Target, a bacterial SCP2 domain-containing protein: MPKFPSKEWLDEAVRLTNADPECAIAGKGWKGDFGAVIEAEQGKLDKPFVIHVEPGDCDIKRARVLSDPDDLDELEPVYLARAPYSVWKQLLLGTLDPVEAVLKRRISMRGDLQPLIERMRYKGIADRVFAALKTEFPDGP

Starting binder, a nanobody (VHH): QLQLVESGGGLVQAGGSMRLSCAASRNVSNDVMGWHRQAPGKQRELVAKILSSYLLYADSVKGRFTISRDNTKNTVYLQMNSLKVEDTAVYYCAAEFNRDGRDYWGQGTQVTVSS

Structure prediction before any mutation:
Amino acid sequence: MPKFPSKEWLDEAVRLTNADPECAIAGKGWKGDFGAVIEAEQGKLDKPFVIHVEPGDCDIKRARVLSDPDDLDELEPVYLARAPYSVWKQLLLGTLDPVEAVLKRRISMRGDLQPLIERMRYKGIADRVFAALKTEFPDGP
Amino acid sequence: QLQLVESGGGLVQAGGSMRLSCAASRNVSNDVMGWHRQAPGKQRELVAKILSSYLLYADSVKGRFTISRDNTKNTVYLQMNSLKVEDTAVYYCAAEFNRDGRDYWGQGTQVTVSS
């Protein structure tokens, strides 16, 4: 069972996403790379976990773990999401709605939100991927 | 840069209605727009936010206030009904301009609700 967050978790999430039957449809017309920062939280995550995702031809071409949030800022990704570990966990578990998280400032989003909003109908991809991952959380279920 | 200009504030009797407007200096149709307020001696608090068709209201104003937008005019509105003395505050328009990750604020408009 891969731990969230980890490179092993990320690699499996990418594989499952790219294998999902809706991936090509959901990815059609998507432009721009995506950065995510899982911010440290005392007693839960000791240091930030930094992800950079490059889109391919209607899928994910590459996902990398970066050493430092500043490395991500230097890449100037088209989309950038930042939140504490606990917020990312709630998003994965489905106990926090992503739009609610943005509106309540639980997650900081940078980038044009319109392509993201248009693709909310494909949220089921993320739900299926997470269900298949058998994720281990450092702070328990 | 983005400039936000509020208008429509003033004096109103309790139970009355008032509509605030916020004109943006450029297109904000895909950004989080909102209204906040600050009563004297209090911290600024959220009133309402809008993103596309998604709305969020503070509990204290639900059912009485409505946020809306007219993207052809780059303008966001706050319709305030059933006003109470405790609604007295300076009302600020805000934009979370997600393309550059910055928040932008207007100068504020005073709303005074008299008993």
């Amino acid at each position: 069972m891969p731990k969230f967050p980890s490179k092993e978790w990320l690699d499996e999430a990418v594989r499952l996403t790219n294998a999902d039957p809706e991936c090509a449809i959901a990815g059609k017309g998507w432009k721009g790379d995506f950065g995510a920062v899982i911010e440290a939280e005392q007693g839960k995550l000791d240091k930030p976990f930094v992800i950079h995702v490059e889109p391919g031809d209607c899928d994910i071409k590459r996902a990398r773990v970066l050493s430092d949030p500043d490395d991500l800022d230097e890449l100037e990704p088209v989309y950038l999401a930042r939140a504490p570990y606990s917020v990312w966990k709630q998003l994965l578990l489905g106990t926090l709605d992503p739009v609610e998280a943005v509106l309540k400032r639980r997650i900081s989003m940078r980038g044009d939100l319109q392509p993201l909003i248009e693709r909310m109908r494909y949220k089921g991809i993320a739900d299926r991927v997470f269900a298949a991952l058998k994720t281990e959380f450092p702070d328990g279920p | 840069q983005l400039q936000l200009v509020e208008s429509g504030g003033g004096l109103v009797q309790a139970g009355g209605s008032m509509r605030l407007s916020c004109a943006a200096s450029r297109n904000v149709s895909n950004d989080v727009m909102g209204w906040h307020r600050q009563a004297p001696g209090k911290q600024r608090e959220l009133v309402a936010k809008i993103l596309s068709s998604y709305l969020l209201y503070a509990d204290s104003v639900k059912g009485r206030f409505t946020i809306s937008r007219d993207n052809t005019k780059n303008t966001v509105y706050l319709q305030m009904n059933s006003l109470k003395v405790e609604d007295t505050a300076v009302y600020y328009c805000a934009a979370e301009f997600n393309r550059d990750g910055r928040d932008y604020w207007g100068q504020g408009t005073q709303v005074t609700v008299s008993s």

The site on the target combines a hydrophobic helical patch (Val99, Val102, Leu103, Leu113, Ile117) with more polar surroundings: Lys104, Arg105, Gln114 and the strand and loop from Met109 to Asp112. The nanobody approaches it with all three CDR loops. Numbering is sequential along each chain and follows no antibody scheme. All structures here are modelled, so every effect on binding is a prediction and not a measurement.

The first mutant is L56W, in CDR2, and computed binding goes down sharply. Binder Leu56 rests against target Leu103 and Lys104, whereas the tryptophan version yields no reliable model of the complex. The indole may be too bulky here, though there is no dependable pose to confirm it.

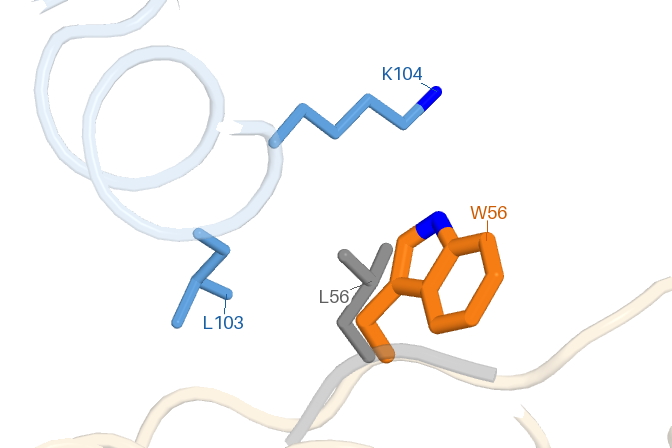
L56W beside target Leu103 and Lys104, with the old side chain in gray, the new one in orange and target residues in blue. In every panel, a dashed line is a polar contact in that particular model; the text counts only contacts that most of the models share.

Y54V, also in CDR2, is predicted to be tolerated, with little change either way. Binder Tyr54 lies against target Val99. Valine keeps that contact and adds target Leu103, while binder Leu51 picks up target Val99, Val102 and Leu103. The extra contacts bring no evident advantage, and the parent sequence keeps tyrosine.

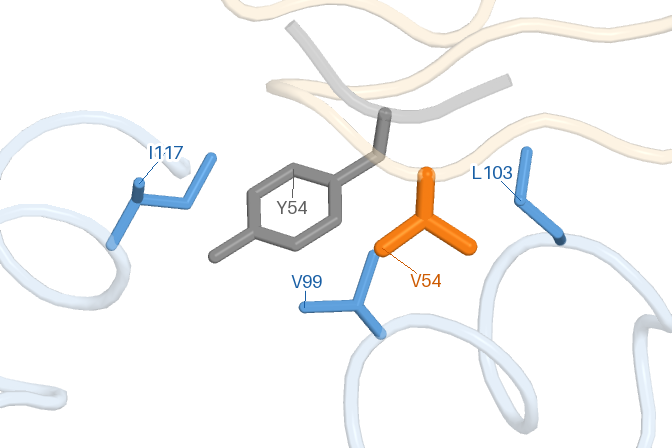
Y54V with target Val99, Leu103 and Ile117.

With N30R, in CDR1, predicted binding is much stronger. Binder Asn30 touches only target Gln114; arginine keeps that contact and reaches target Asp112 to form a salt bridge. Elsewhere, binder Leu51 gains contact with target Leu103, and binder Asn98 gains a hydrogen bond to the backbone of target Met109. Engaging the acidic residue probably helps seat the neighboring loops too. This mutant becomes the parent sequence.

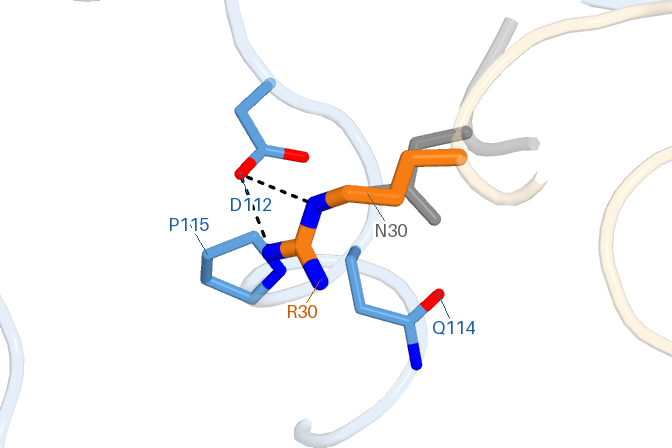
N30R with target Asp112, Gln114 and Pro115.

Next is V32I, also in CDR1, and the modelled interface improves. Valine meets target Leu103 alone, while isoleucine spans Leu103 and Leu113. The added carbon plausibly fills space between these hydrophobic side chains while preserving the branched shape. The mutation is carried forward.

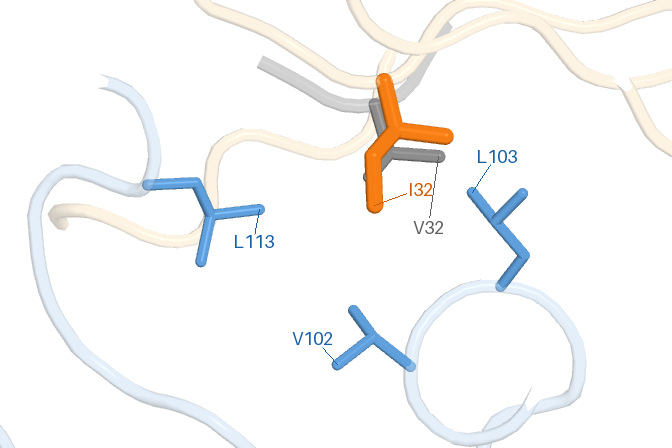
V32I with target Val102, Leu103 and Leu113.

K49R/G101F, across CDR2 and CDR3, is expected to hurt badly. Binder Lys49 lies along target Leu103 and hydrogen-bonds to its backbone, close to the like charge of target Arg105. Arginine retains these interactions but presses directly against Arg105. Binder Phe101 leans on target Arg110, which glycine only grazes, and binder Leu51 loses target Leu103. Crowded positive charges or lost glycine flexibility could be responsible; the pair does not separate them.

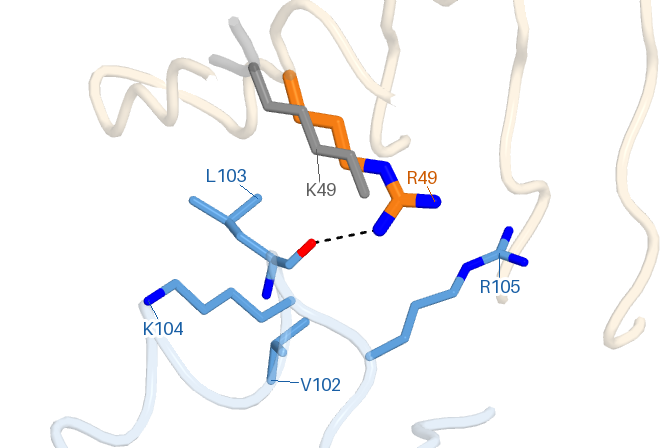
K49R with target Val102, Leu103, Lys104 and Arg105.

For F97V/D100T, in CDR3, computed binding goes up. Neither residue at binder position 97 holds a steady contact with the target, and both aspartate and threonine at 100 merely brush target Arg110. The contacts do not explain the gain, and neither mutation can be credited alone. Both enter the parent sequence.

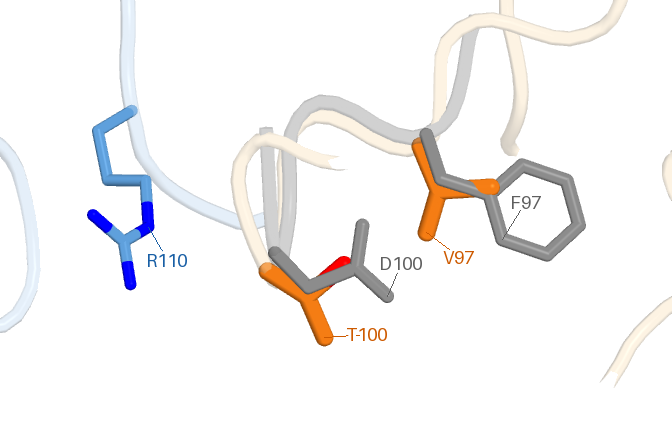
F97V/D100T with target Arg110.

L51W/R99Y makes predicted binding much weaker. In CDR2, binder Leu51 sits among target Leu103, Leu113 and Ile117, and tryptophan extends to Val99 and Val102 as well. In CDR3, binder Arg99 contacts target Asp112, whereas tyrosine meets Gly111. Meanwhile, binder Ile32 loses target Leu113, and binder Asn98 loses its bond to target Met109. The large ring may displace its neighbors, although the change at 99 could also contribute.

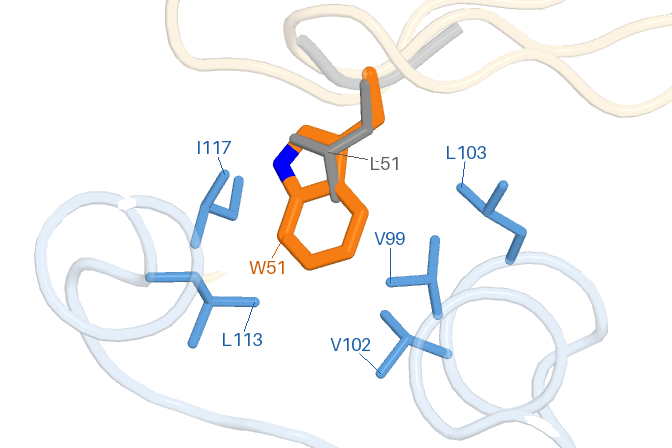
L51W with target Val99, Val102, Leu103, Leu113 and Ile117.

The CDR3 pair E96I/G101P is predicted to be severely damaging. In the parent sequence, Glu96 forms a salt bridge with target Arg105; the mutant cannot be placed on the target with confidence. Isoleucine removes the negative charge, and proline restricts a backbone that glycine leaves flexible, so either could unsettle the loop.

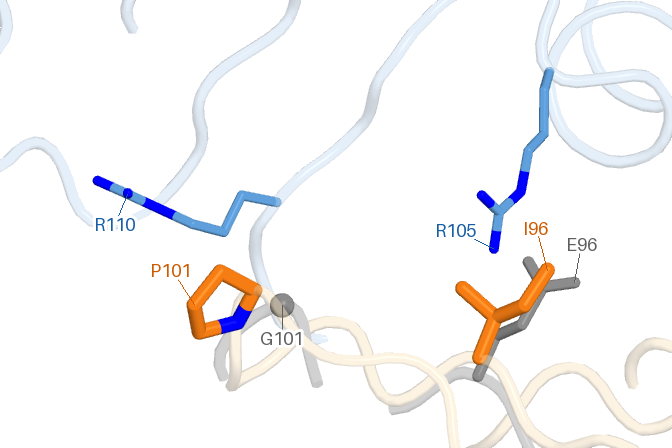
E96I/G101P with target Arg105 and Arg110.

With R99H alone, the modelled interface deteriorates. The binder side chain gives up its contact with target Asp112 and lies against Gly111, as tyrosine does. A long, positive side chain seems better suited to this acidic spot than a shorter, mostly neutral ring, even though no salt bridge is modelled. Arg99 stays.

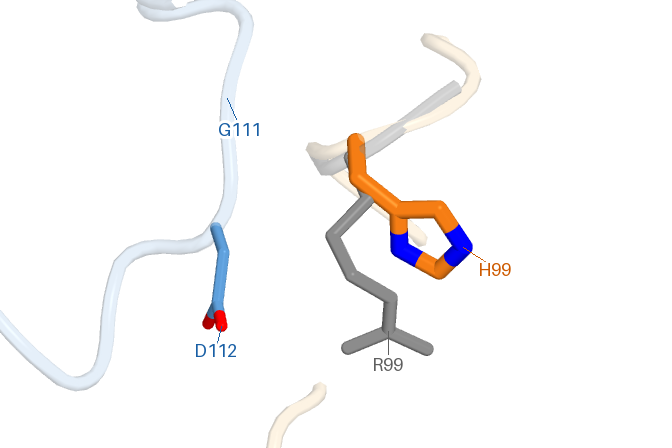
R99H with target Gly111 and Asp112.

Computed binding goes down steeply for L56H/N98R. Binder His56 still meets target Leu103 and Lys104, but is more polar than leucine. In CDR3, binder Arg98 keeps the backbone-to-backbone hydrogen bond with target Gly111 and the contact with Leu113, yet loses the bond to Met109 and brings positive charge near Arg105. Repulsion and poorer hydrophobic packing are both plausible causes.

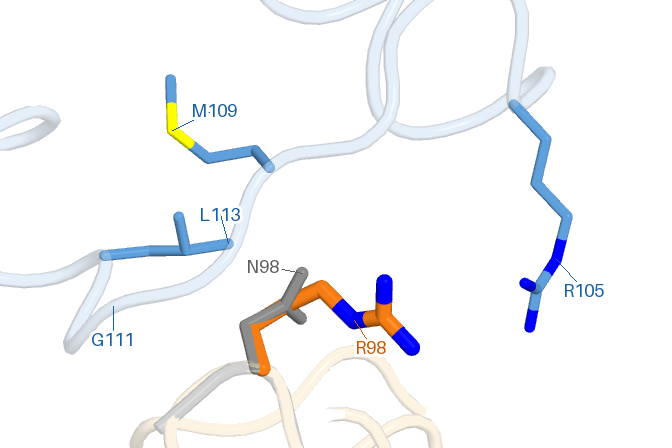
N98R with target Arg105, Met109, Gly111 and Leu113.

N98S leaves predicted binding essentially unchanged. Serine preserves the backbone pairing with target Gly111 and the contact with Leu113, and trades the hydrogen bond to the Met109 backbone for another to the Gly111 backbone. One small, neutral polar residue can apparently stand in for another. The parent sequence retains Asn98.

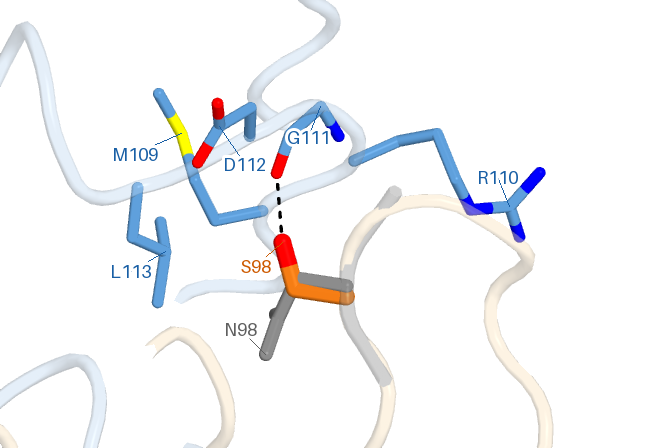
N98S with target Met109, Arg110, Gly111, Asp112 and Leu113.

E96D is expected to hurt. Aspartate still forms the salt bridge with target Arg105, but no longer lies against that side chain as binder Glu96 does. Since the charge is the same, the extra length of glutamate probably matters.

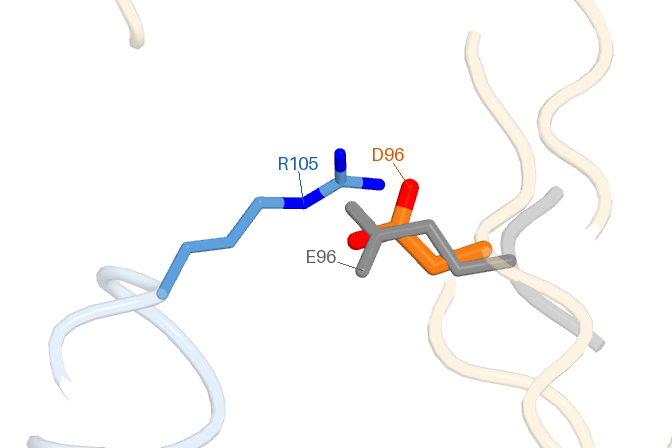
E96D with target Arg105.

Back in CDR1, R30H is predicted to be about neutral. Histidine contacts target Asp112 and Gln114 as arginine does, with a hydrogen bond to Asp112 in place of the salt bridge. This suggests that the position needs a polar link to Asp112, which the original asparagine lacks, more than a full positive charge. Binder Arg30 is kept.

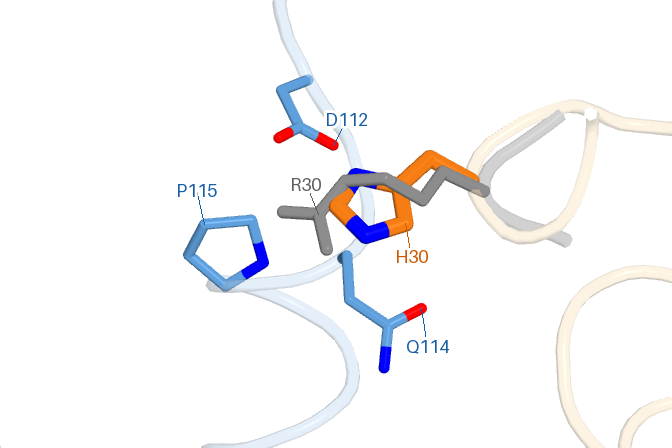
R30H with target Asp112, Gln114 and Pro115.

Under K49E/R99W, the modelled interface deteriorates drastically, and no trustworthy pose emerges. Glutamate might seem a good neighbor for target Arg105, but its side chain cannot donate the hydrogen bond that binder Lys49 gives to the backbone of target Leu103. Tryptophan also removes the binder arginine beside target Asp112. The share of each mutation is unresolved.

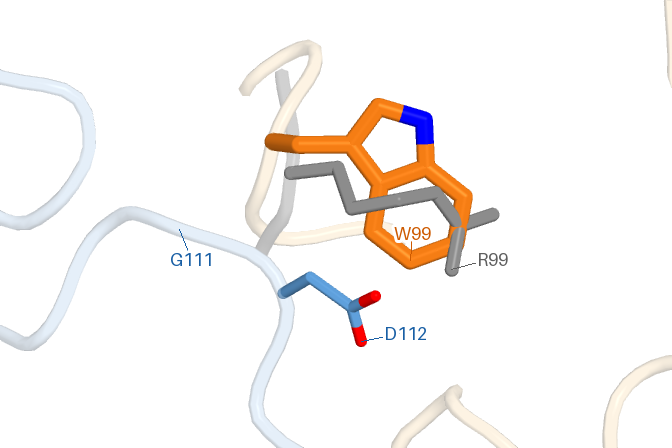
R99W with target Gly111 and Asp112.

With N98D, predicted binding is far weaker. Binder Asn98 hydrogen-bonds to target Met109 and Gly111 and rests on Leu113; aspartate loses all of this and only skims Arg110. The two side chains are similar in size, so the likely cause is chemical: a carboxylate cannot donate hydrogen bonds as asparagine and serine can, and sits poorly near backbone carbonyls.

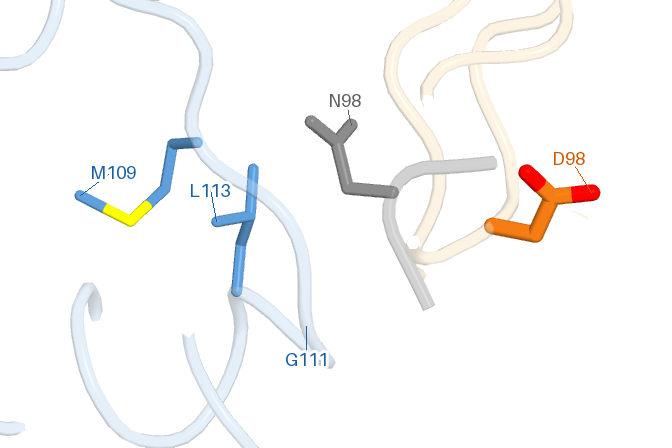
N98D with target Met109, Gly111 and Leu113.

L56F is predicted to be damaging. Phenylalanine touches the same target residues as leucine, Leu103 and Lys104, so the contacts alone offer no explanation. Together with the tryptophan mutant and, less directly, the histidine pair, it suggests that rigid rings fit here less well than a branched aliphatic chain.

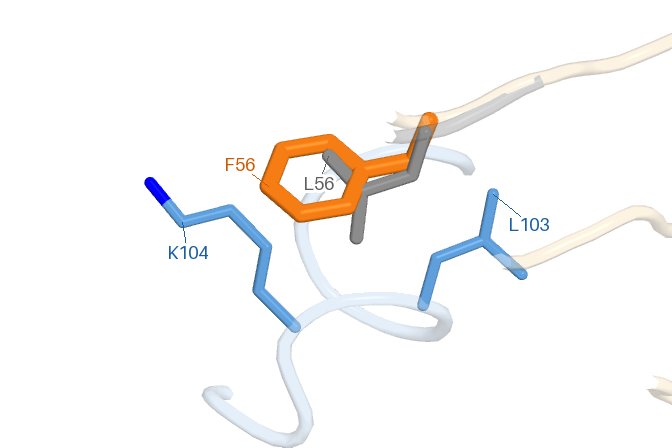
L56F with target Leu103 and Lys104.

The best design overall carries N30R/V32I/F97V/D100T, with a confidently modelled interface and much stronger predicted binding than the start: QLQLVESGGGLVQAGGSMRLSCAASRNVSRDIMGWHRQAPGKQRELVAKILSSYLLYADSVKGRFTISRDNTKNTVYLQMNSLKVEDTAVYYCAAEVNRTGRDYWGQGTQVTVSS

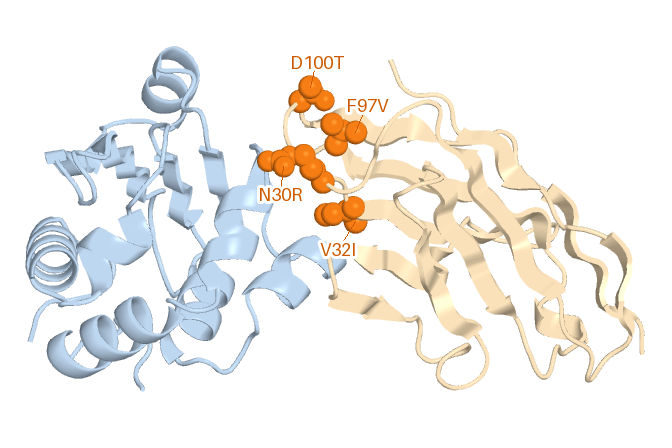
The whole final complex, with the target in pale blue, the binder in pale orange and the side chains that differ from the start as orange spheres.

For this target, the predictions favor medium-sized aliphatic side chains on the hydrophobic patch around target Leu103, Leu113 and Ile117: isoleucine at binder position 32 and leucine at 51 and 56, with either tyrosine or valine at 54. Beside target Asp112, they favor arginine or histidine at binder position 30 and arginine at 99. Target Arg105 is paired with binder Glu96, preferred over the shorter aspartate, and with binder Asp103, which is never varied. The target backbone takes hydrogen bonds from binder Lys49 and from a small neutral donor, asparagine or serine, at 98. Binder Val97 and Thr100 are favored as a pair, for reasons the contacts do not reveal.

The predictions argue against aromatic rings at binder positions 56 and 99 and against aspartate at 98. Tryptophan at 51, arginine at 98, isoleucine at 96 and replacements of binder Lys49 or Gly101 also look unfavorable, though that evidence comes only from paired mutations.